Annotated walk-through: a minibinder against a NUDIX hydrolase

The target is a NUDIX hydrolase from an Anaerolineae bacterium, and the sequence shown may be one domain of it. NUDIX enzymes typically cleave compounds built on a nucleoside diphosphate.

Target sequence: MVPRFCVQCGQMLHERLLPGDHRARRVCPACGYVAYENAKPCAGVLPTQDGQVLLARRAVEPYFGRWDIIGGFMEHDETPEEAALREANEETGLTLALDGLLGVYHDVYGSSGYSTLNVYYIARIVAGAPRPYDDVSELAWFPQDKLPTEMAFPHHIHQVLADWSRWIRRSANH

The binder is a 76-residue helical minibinder. Numbering in both chains runs sequentially along the sequences shown.

Starting design: SDYKQFYGGVPREVLLQMLKSFKKLVKDAPADKHLSDADYDRLLQLISDAEAGKDDPDKIARALFQLNGIMDRWDQ

A model of the two together, with the target as the first chain:
Amino acid sequence: MVPRFCVQCGQMLHERLLPGDHRARRVCPACGYVAYENAKPCAGVLPTQDGQVLLARRAVEPYFGRWDIIGGFMEHDETPEEAALREANEETGLTLALDGLLGVYHDVYGSSGYSTLNVYYIARIVAGAPRPYDDVSELAWFPQDKLPTEMAFPHHIHQVLADWSRWIRRSANH
Amino acid sequence: SDYKQFYGGVPREVLLQMLKSFKKLVKDAPADKHLSDADYDRLLQLISDAEAGKDDPDKIARALFQLNGIMDRWDQ
Repeated sequence: MVPRFCVQCGQMLHERLLPGDHRARRVCPACGYVAYENAKPCAGVLPTQDGQVLLARRAVEPYFGRWDIIGGFMEHDETPEEAALREANEETGLTLALDGLLGVYHDVYGSSGYSTLNVYYIARIVAGAPRPYDDVSELAWFPQDKLPTEMAFPHHIHQVLADWSRWIRRSANH
Repeated sequence: SDYKQFYGGVPREVLLQMLKSFKKLVKDAPADKHLSDADYDRLLQLISDAEAGKDDPDKIARALFQLNGIMDRWDQ
């Protein structure tokens, strides 16, 4: 989906309130295409080791150079678990096992773009050593008390990392 | 990659029209909209590269995806 332009004819989309709709939609004035903006499903992992989380520095827009959770868009024929493990392998070379669902989080992909629905899992390394691939420039381990402040997707990321911190504290007590 | 999620399967002619629409958006931007000099220079470079690679839809799509990311900072 192109958040600004019609995928059918390439003209700029304009906001218009359609009959019977509760909100304005992005509509192509040239061809009438309506860009319904559903949140795109995504899945990712928080690889965890010795009380630390592995994060990835973005090498692409948006949020170029900011730290992000390892993950990406789900394919239509994947479960969230399958997508999370595939994305982790593509971005880091790691083989992981999932230890549990951390949560489901809504993000906004830019100020005027689409949104995502993100399913995140706690994971452990089964094989491999982390190396950055694809759209990742750097991987690093962060302890709970030194999590980076320059995160991609700033409005929801603090909740993800807070939930992660609670998870590792709970696991340490067991 | 992320750009394929938005531009995969879009015909070359439509991608070129998107680039034209993008250039018009930039040209018509109000004088009080601000983009850093670095972002503006990158924006111009991405447009130039997309035009140079206009026979390859994948190059146009990659450029449009990057341009859209820069424009998110421009709008807010």

The site combines the target's N-terminal segment, M1 to M12, with a nearby surface that includes K40, F73, Y109 and the loop from S111 to Y114. It is mixed in character. F5, V7 and M12 are hydrophobic, F73, Y109 and Y114 are aromatic, and R4 and K40 are positively charged. In the starting design, F6 on binder helix 1 sits against M1, K40, F73 and Y114. Helix 2 lies along the N-terminal segment, with M18 and F22 touching F5. Helix 4 brings D72 and D75 to R4.

Every effect on binding described below comes from a structure prediction model, not from a laboratory test. Each variant is compared with the incumbent, the best design so far, and replaces it only if it ranks better. A mutation written M71L changes binder residue M71 to L.

1. The first variant carries one mutation, M71L, on helix 4. Predicted affinity is about the same, so the starting design remains the incumbent. In that design, M71 forms a hydrogen bond to target R4 through its own backbone. In the variant that bond is absent, and the L71 side chain rests against R4 instead. Both residues are hydrophobic and similar in size, which may be why the exchange is close to neutral.

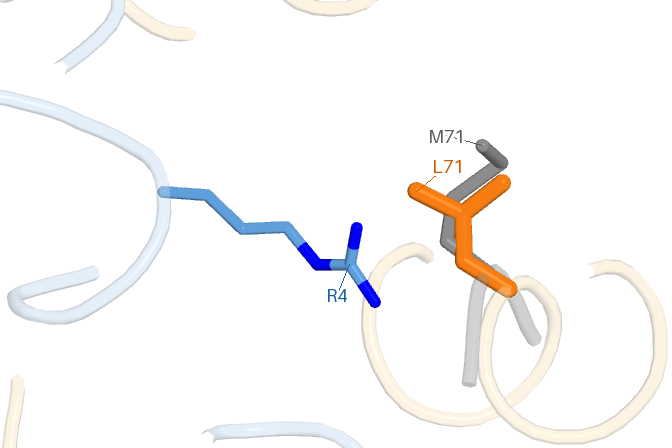
Close-up of M71L, with the old side chain in gray, the new one in orange and target residue R4 in blue. Dashes in these pictures mark polar contacts in a single prediction; the text counts only contacts that most of the models share.

2. The next variant combines F6W and Y7F, neighbors on helix 1. It ranks better and becomes the incumbent. F6 touched M1, K40, F73 and Y114, and its backbone bonded to the backbone of M1. W6 gives up M1, keeps the other three and adds Y109. Y7 packed against V2, whereas F7 makes only slight contact with Y114. Elsewhere, F65 now meets S112 and Y114, and N68 bonds to the backbone of S112, while the salt bridge from R42 to E61 disappears. The larger aromatic surface of W6 probably suits this aromatic patch, but the mutations came together and the gain can't be assigned to either one.

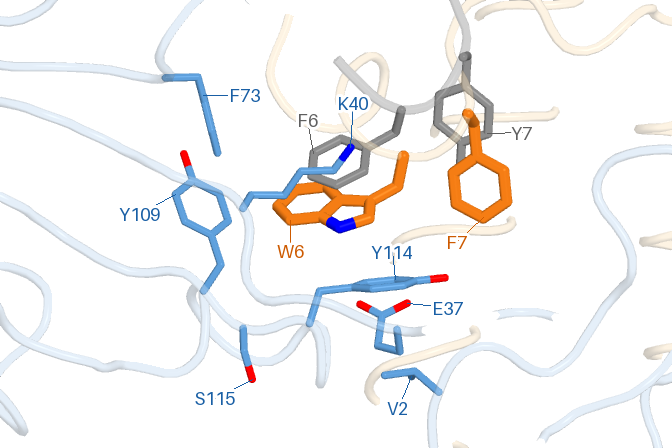
Close-up of F6W and Y7F beside target residues K40, F73, Y109 and Y114.

3. This variant pairs Q5D on helix 1 with L25Q on helix 2. Predicted affinity is far lower, and the incumbent stays. The model no longer places the binder confidently, so there are no new contacts to read. Before the change, Q5 packed against F73 and bonded to K40 through its backbone, while L25 covered M12. A polar Q is likely a poorer partner than L for the hydrophobic M12, though the pair doesn't show which mutation does the damage.

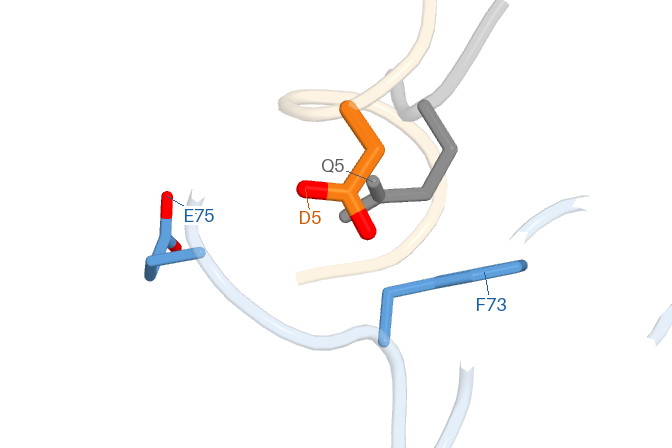
Close-up of Q5D near target residues F73 and E75.

4. Three mutations arrive together here: V10T in the loop after helix 1, L25I on helix 2 and F65Y on helix 4. The variant is far less likely to bind, by the model, and is set aside. Again no pose is reliable. In the incumbent, V10 packs against V7, L25 against M12, and F65 against S112 and Y114. One possible contributor is V10T, which puts a polar group beside the hydrophobic V7. The other two mutations remain equally open suspects.

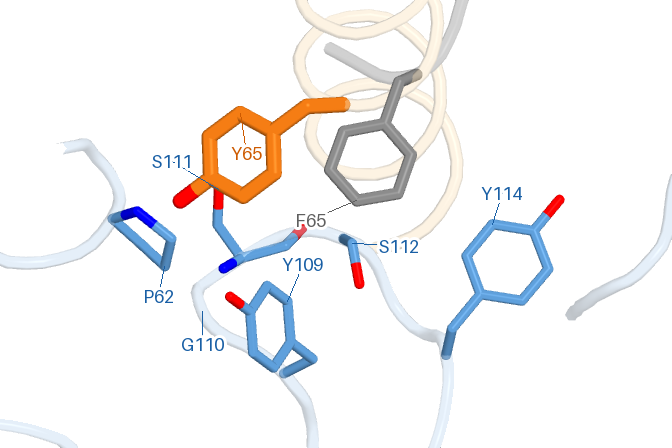
Close-up of F65Y, with the variant laid onto the earlier design's pose, near target residues Y109, S112 and Y114.

5. W6F on helix 1 is combined with N68D and D72N on helix 4. The variant ranks level with the incumbent, which is kept. F6 still touches K40, Y109 and Y114 but loses F73. At 68, the hydrogen bonds to R4 and the backbone of S112 give way to a salt bridge with R4 and packing on V2. At 72, the salt bridge with R4 becomes a hydrogen bond, and N72 also bonds to the backbones of M1, S111 and S112. In effect the negative charge facing R4 moves from 72 to 68, which may help explain the even result.

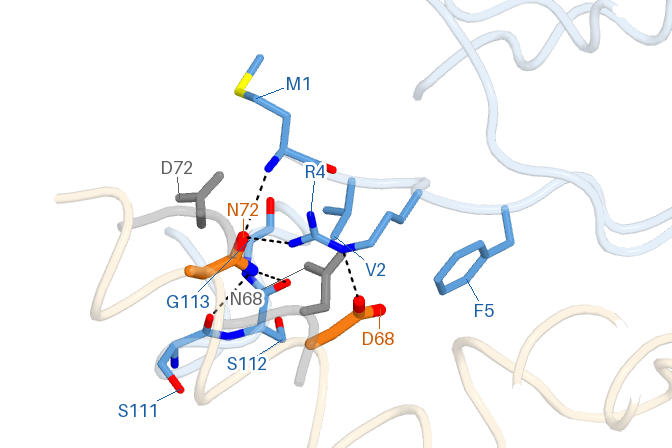
Close-up of N68D and D72N around target residues V2, R4, S111 and S112.

6. M71L is now made alone on the W6 and F7 background. The modelled interface neither improves nor deteriorates noticeably, and M71 stays. The incumbent's M71 both packs on R4 and bonds to it through its backbone; L71 keeps the packing and loses the bond. As before, one hydrophobic side chain replaces another of similar size, and that seems to be tolerated.

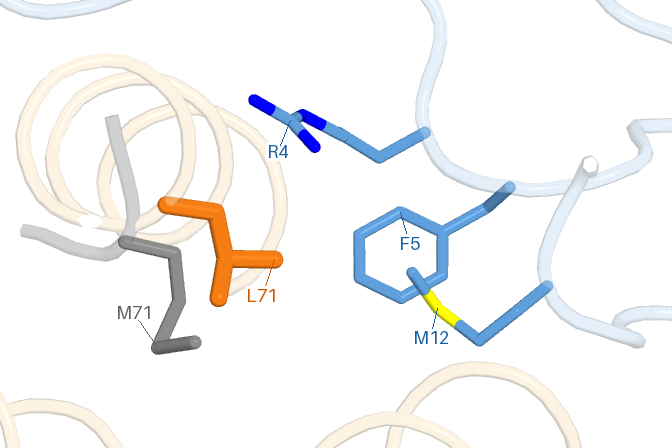
Close-up of M71L near target residues R4, F5 and M12.

7. This variant joins V10T, in the loop, with F22V on helix 2. It is computed to be strongly unfavorable, and the incumbent holds its place. The binder again has no dependable position on the target. V10 had been in contact with V7, and F22 with F5. V is smaller than F and has no aromatic ring, so F22V probably offers F5 less surface. V10T could be equally responsible.

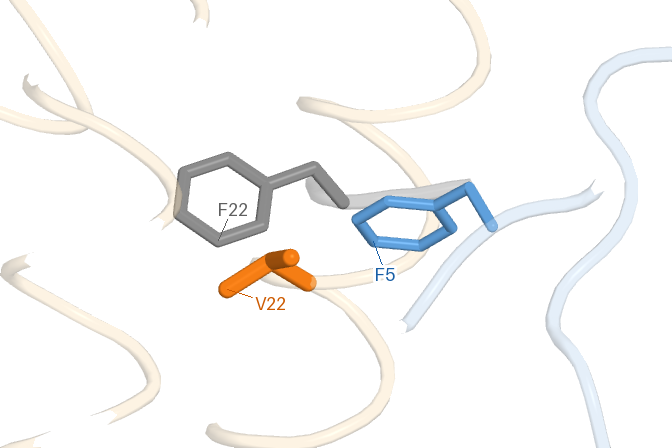
Close-up of F22V, with the variant laid onto the earlier design's pose, near target residue F5.

8. Q5M and F7I on helix 1 are made together with F22D on helix 2. Predicted affinity falls by a large margin, and the variant is dropped. No trustworthy pose survives. Q5 had packed on F73 and held K40 through its backbone, F7 had only a light touch on Y114, and F22 had covered F5. Placing a negative charge against the aromatic F5 is a plausible problem, but the three mutations aren't separated.

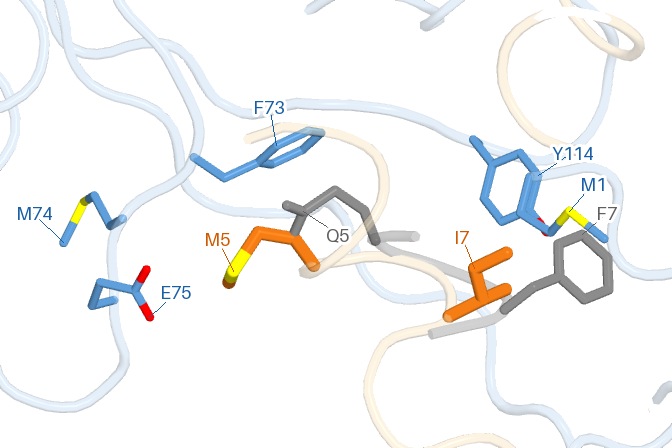
Close-up of Q5M and F7I near target residues M1, F73 and Y114.

9. Here D2Y on helix 1 joins V14Q and M18Y on helix 2. The variant ranks far worse than the incumbent, which continues unchanged. The predicted complex can't be placed with confidence. D2 had formed a salt bridge with R58 and also contacted F73 and Y109. V14 had packed on V7, Q8 and C9, and M18 on F5, V7 and G10. D2Y removes the negative charge that R58 was paired with, which may matter, yet the two helix 2 mutations also alter well-used contacts.

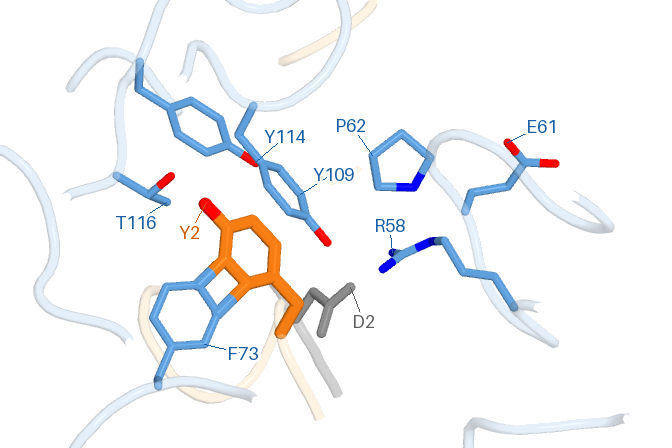
Close-up of D2Y near target residues R58, F73 and Y109.

10. Two helix 4 mutations are tested together, D72Q and R73K. There is no clear change in predicted affinity, so neither is kept. D72 had bridged to R4 and bonded to the backbone of M1. Q72 instead packs on V2 and S111 and bonds to the backbone of S111. Position 73 has no steady target contact before or after. Elsewhere, D75 loses its salt bridge with R4 but gains a bond to the backbone of M1. New polar and packing contacts may offset the lost charge pairing.

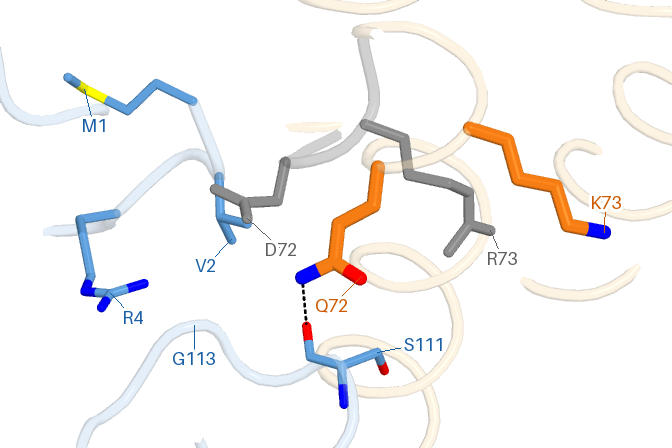
Close-up of D72Q and R73K near target residues V2, R4 and S111.

11. The variant carries V10I alone, in the loop after helix 1. By the model it is about as likely to bind as the incumbent, which stays. I10 packs on V7 just as V10 does. There are small additions elsewhere, with F7 meeting Y114 and D72 meeting G113, but they bring no visible benefit. I is hydrophobic like V and only slightly larger, which fits a neutral result.

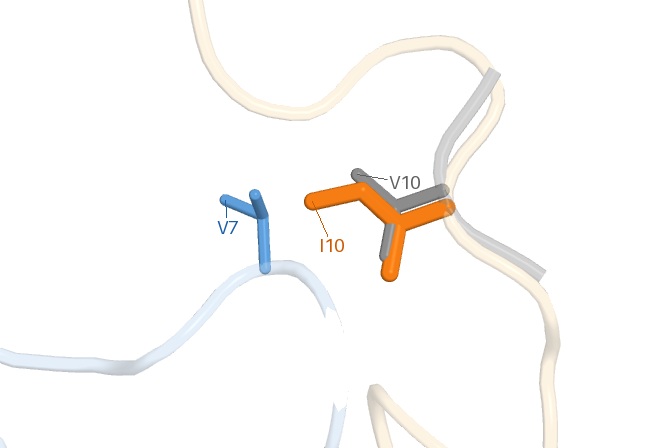
Close-up of V10I beside target residue V7.

12. F65M, M71L and D72W all change helix 4. The modelled interface improves, and this variant becomes the incumbent with all three mutations. M65 keeps S112 but loses Y114. L71 shifts from R4 to F5. The largest change in chemistry is at 72, where D had a salt bridge with R4 and a bond to the backbone of M1, while W packs on V2, V108 and G113. The broad hydrophobic surface of W may repay the lost charge pairing. Still, the three mutations were made together, and none can claim the gain alone.

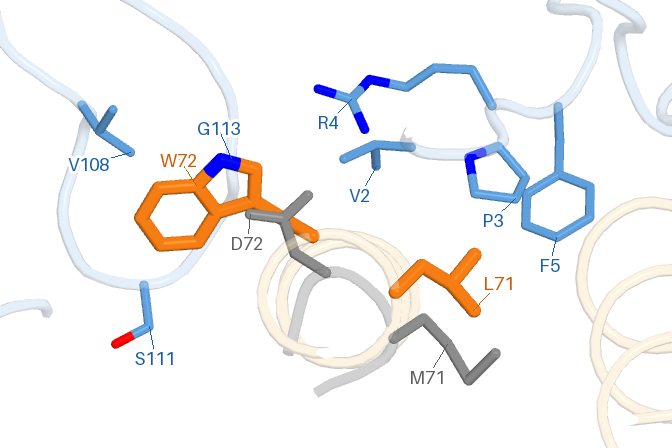
Close-up of D72W and M71L around target residues V2, R4, F5, V108 and G113.

13. S21N on helix 2 is paired with N68D on helix 4. The variant ranks worse, and both mutations are discarded. N21 retains the contacts of S21, packing on F5 and bonding to the backbone of G10. D68 still packs on Y114 and now bonds to it, but it loses the bond to the backbone of S112. D2 also regains a salt bridge with R58. The lost S112 bond may contribute to the decline, though S21N can't be excluded.

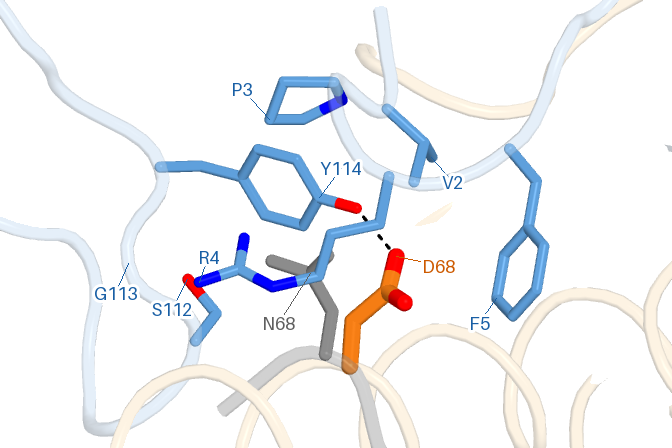
Close-up of N68D near target residues R4, S112 and Y114.

14. K27N is a single mutation near the end of helix 2. Predicted affinity is essentially unchanged, and K27 is retained. Neither side chain has a steady contact with the target. A residue this detached from the interface would be expected to have little direct influence, even when its charge is removed.

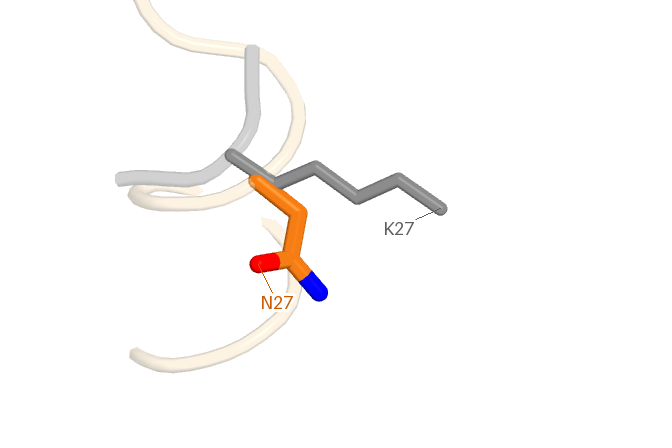
Close-up of K27N, with no target residue near enough to be drawn.

15. Q17L and S21V on helix 2 are combined with D75I on helix 4. The modelled interface deteriorates severely, and the incumbent is unchanged. No confident placement remains. Q17 had packed on G10, S21 had packed on F5 and bonded to the backbone of G10, and D75 had packed on V2 and bonded to its backbone. The side chains of V and I can't form hydrogen bonds, so two polar links to the target are probably lost. Their separate costs are unknown.

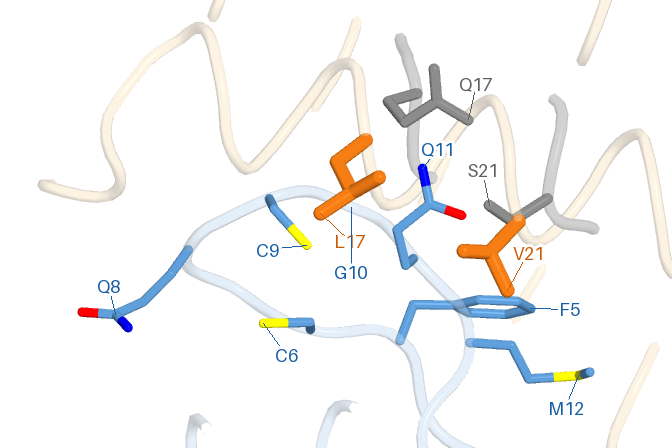
Close-up of S21V and Q17L, with the variant laid onto the earlier design's pose, near target residues F5, G10 and M12.

16. The variant has one mutation, L67Y, on helix 4. It is computed to be more favorable than the incumbent and takes its place. L67 had no steady contact with the target, while Y67 packs on F5. D75 also gains a salt bridge with R26. Because the mutation is alone, the improvement belongs to it, directly or through its effect on neighbors. Y is larger than L and aromatic, which probably lets it add cover over F5.

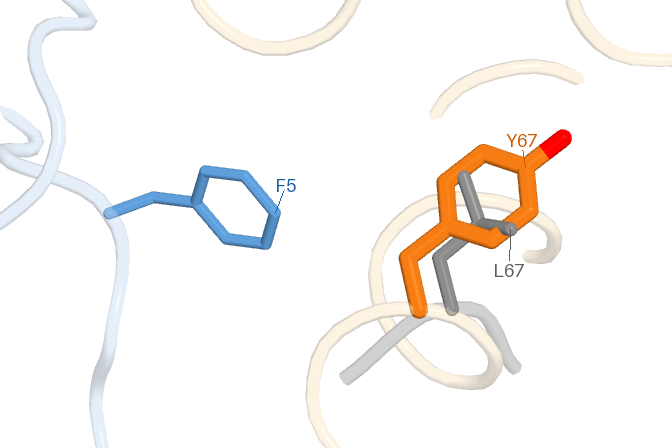
Close-up of L67Y beside target residue F5.

17. L71F, on helix 4, is also made alone. It ranks worse, so L71 is kept. L71 had packed on R4, but F71 has only a faint contact with M1. The effects spread: Y67 loses F5, and S21 exchanges Q11 and M12 for F5. The larger F may fit less easily among these neighbors, which would agree with the losses around it.

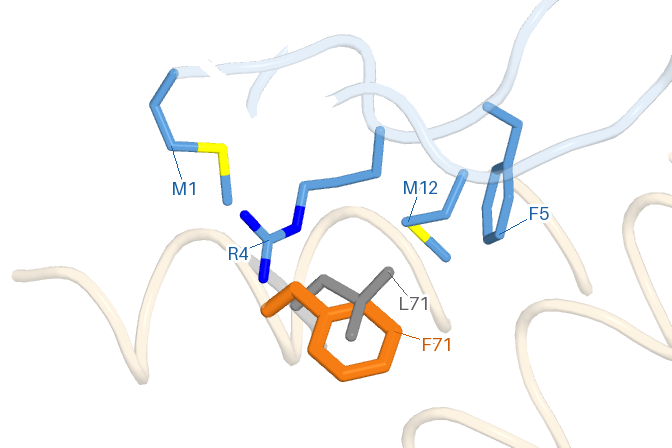
Close-up of L71F near target residues M1, R4, F5 and M12.

The overall best is the variant with L67Y, which also carries F6W, Y7F, F65M, M71L and D72W. It ranks far better than the starting design, and its predicted interface is confident.

Final design: SDYKQWFGGVPREVLLQMLKSFKKLVKDAPADKHLSDADYDRLLQLISDAEAGKDDPDKIARALMQYNGILWRWDQ

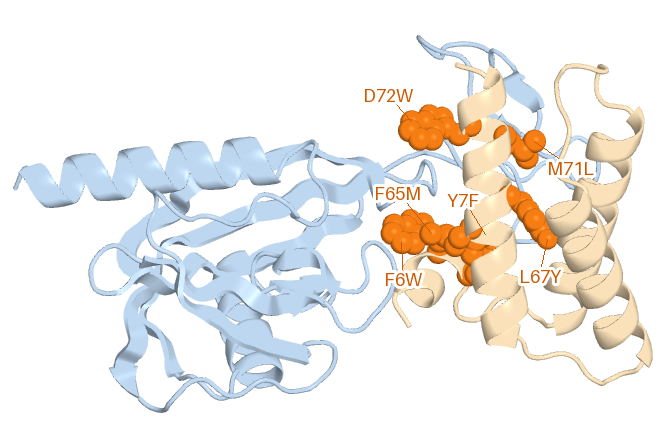
The whole final complex, with the target in pale blue, the binder in pale orange and the side chains that differ from the starting design as orange spheres.

What this target wants from a binder, as far as the predictions go, is hydrophobic and aromatic cover with a few well-placed polar contacts. On helix 1, position 6 favors a large aromatic that can reach K40, F73, Y109 and Y114. W is in the best design, although F was tolerated there alongside two other mutations. On helix 4, W72 covers V2, V108 and G113, and Y67 covers F5. The case for Y67 is the clearest because it was tested alone; W72 improved the ranking only in company.

Along the N-terminal segment, the predictions favor keeping V14, M18, F22 and L25, which sit against Q8, C9, F5, V7, G10 and M12. Every variant that changed one of them ranked far worse, but always with other mutations present, so their individual weight is unsettled. Q5 carries the same caution. Position 10 accepts V or I against V7, while both variants containing T there failed badly in combination.

Polar contacts matter where they have a partner. S21 bonds to the backbone of G10, N68 to the backbones of R4 and S112, and D75 pairs with R4 and R26. These are sensible to preserve, though the evidence for each is tied to combined mutations. A charge at 72 seems dispensable, since N, Q and W were all accepted there in combination. Position 71 suits M or L, and the larger F is predicted to be worse.

The main things to avoid are polar or charged replacements where the binder covers F5, V7 or M12, and added bulk at 71. Changes far from the target, such as K27N, are predicted to gain little.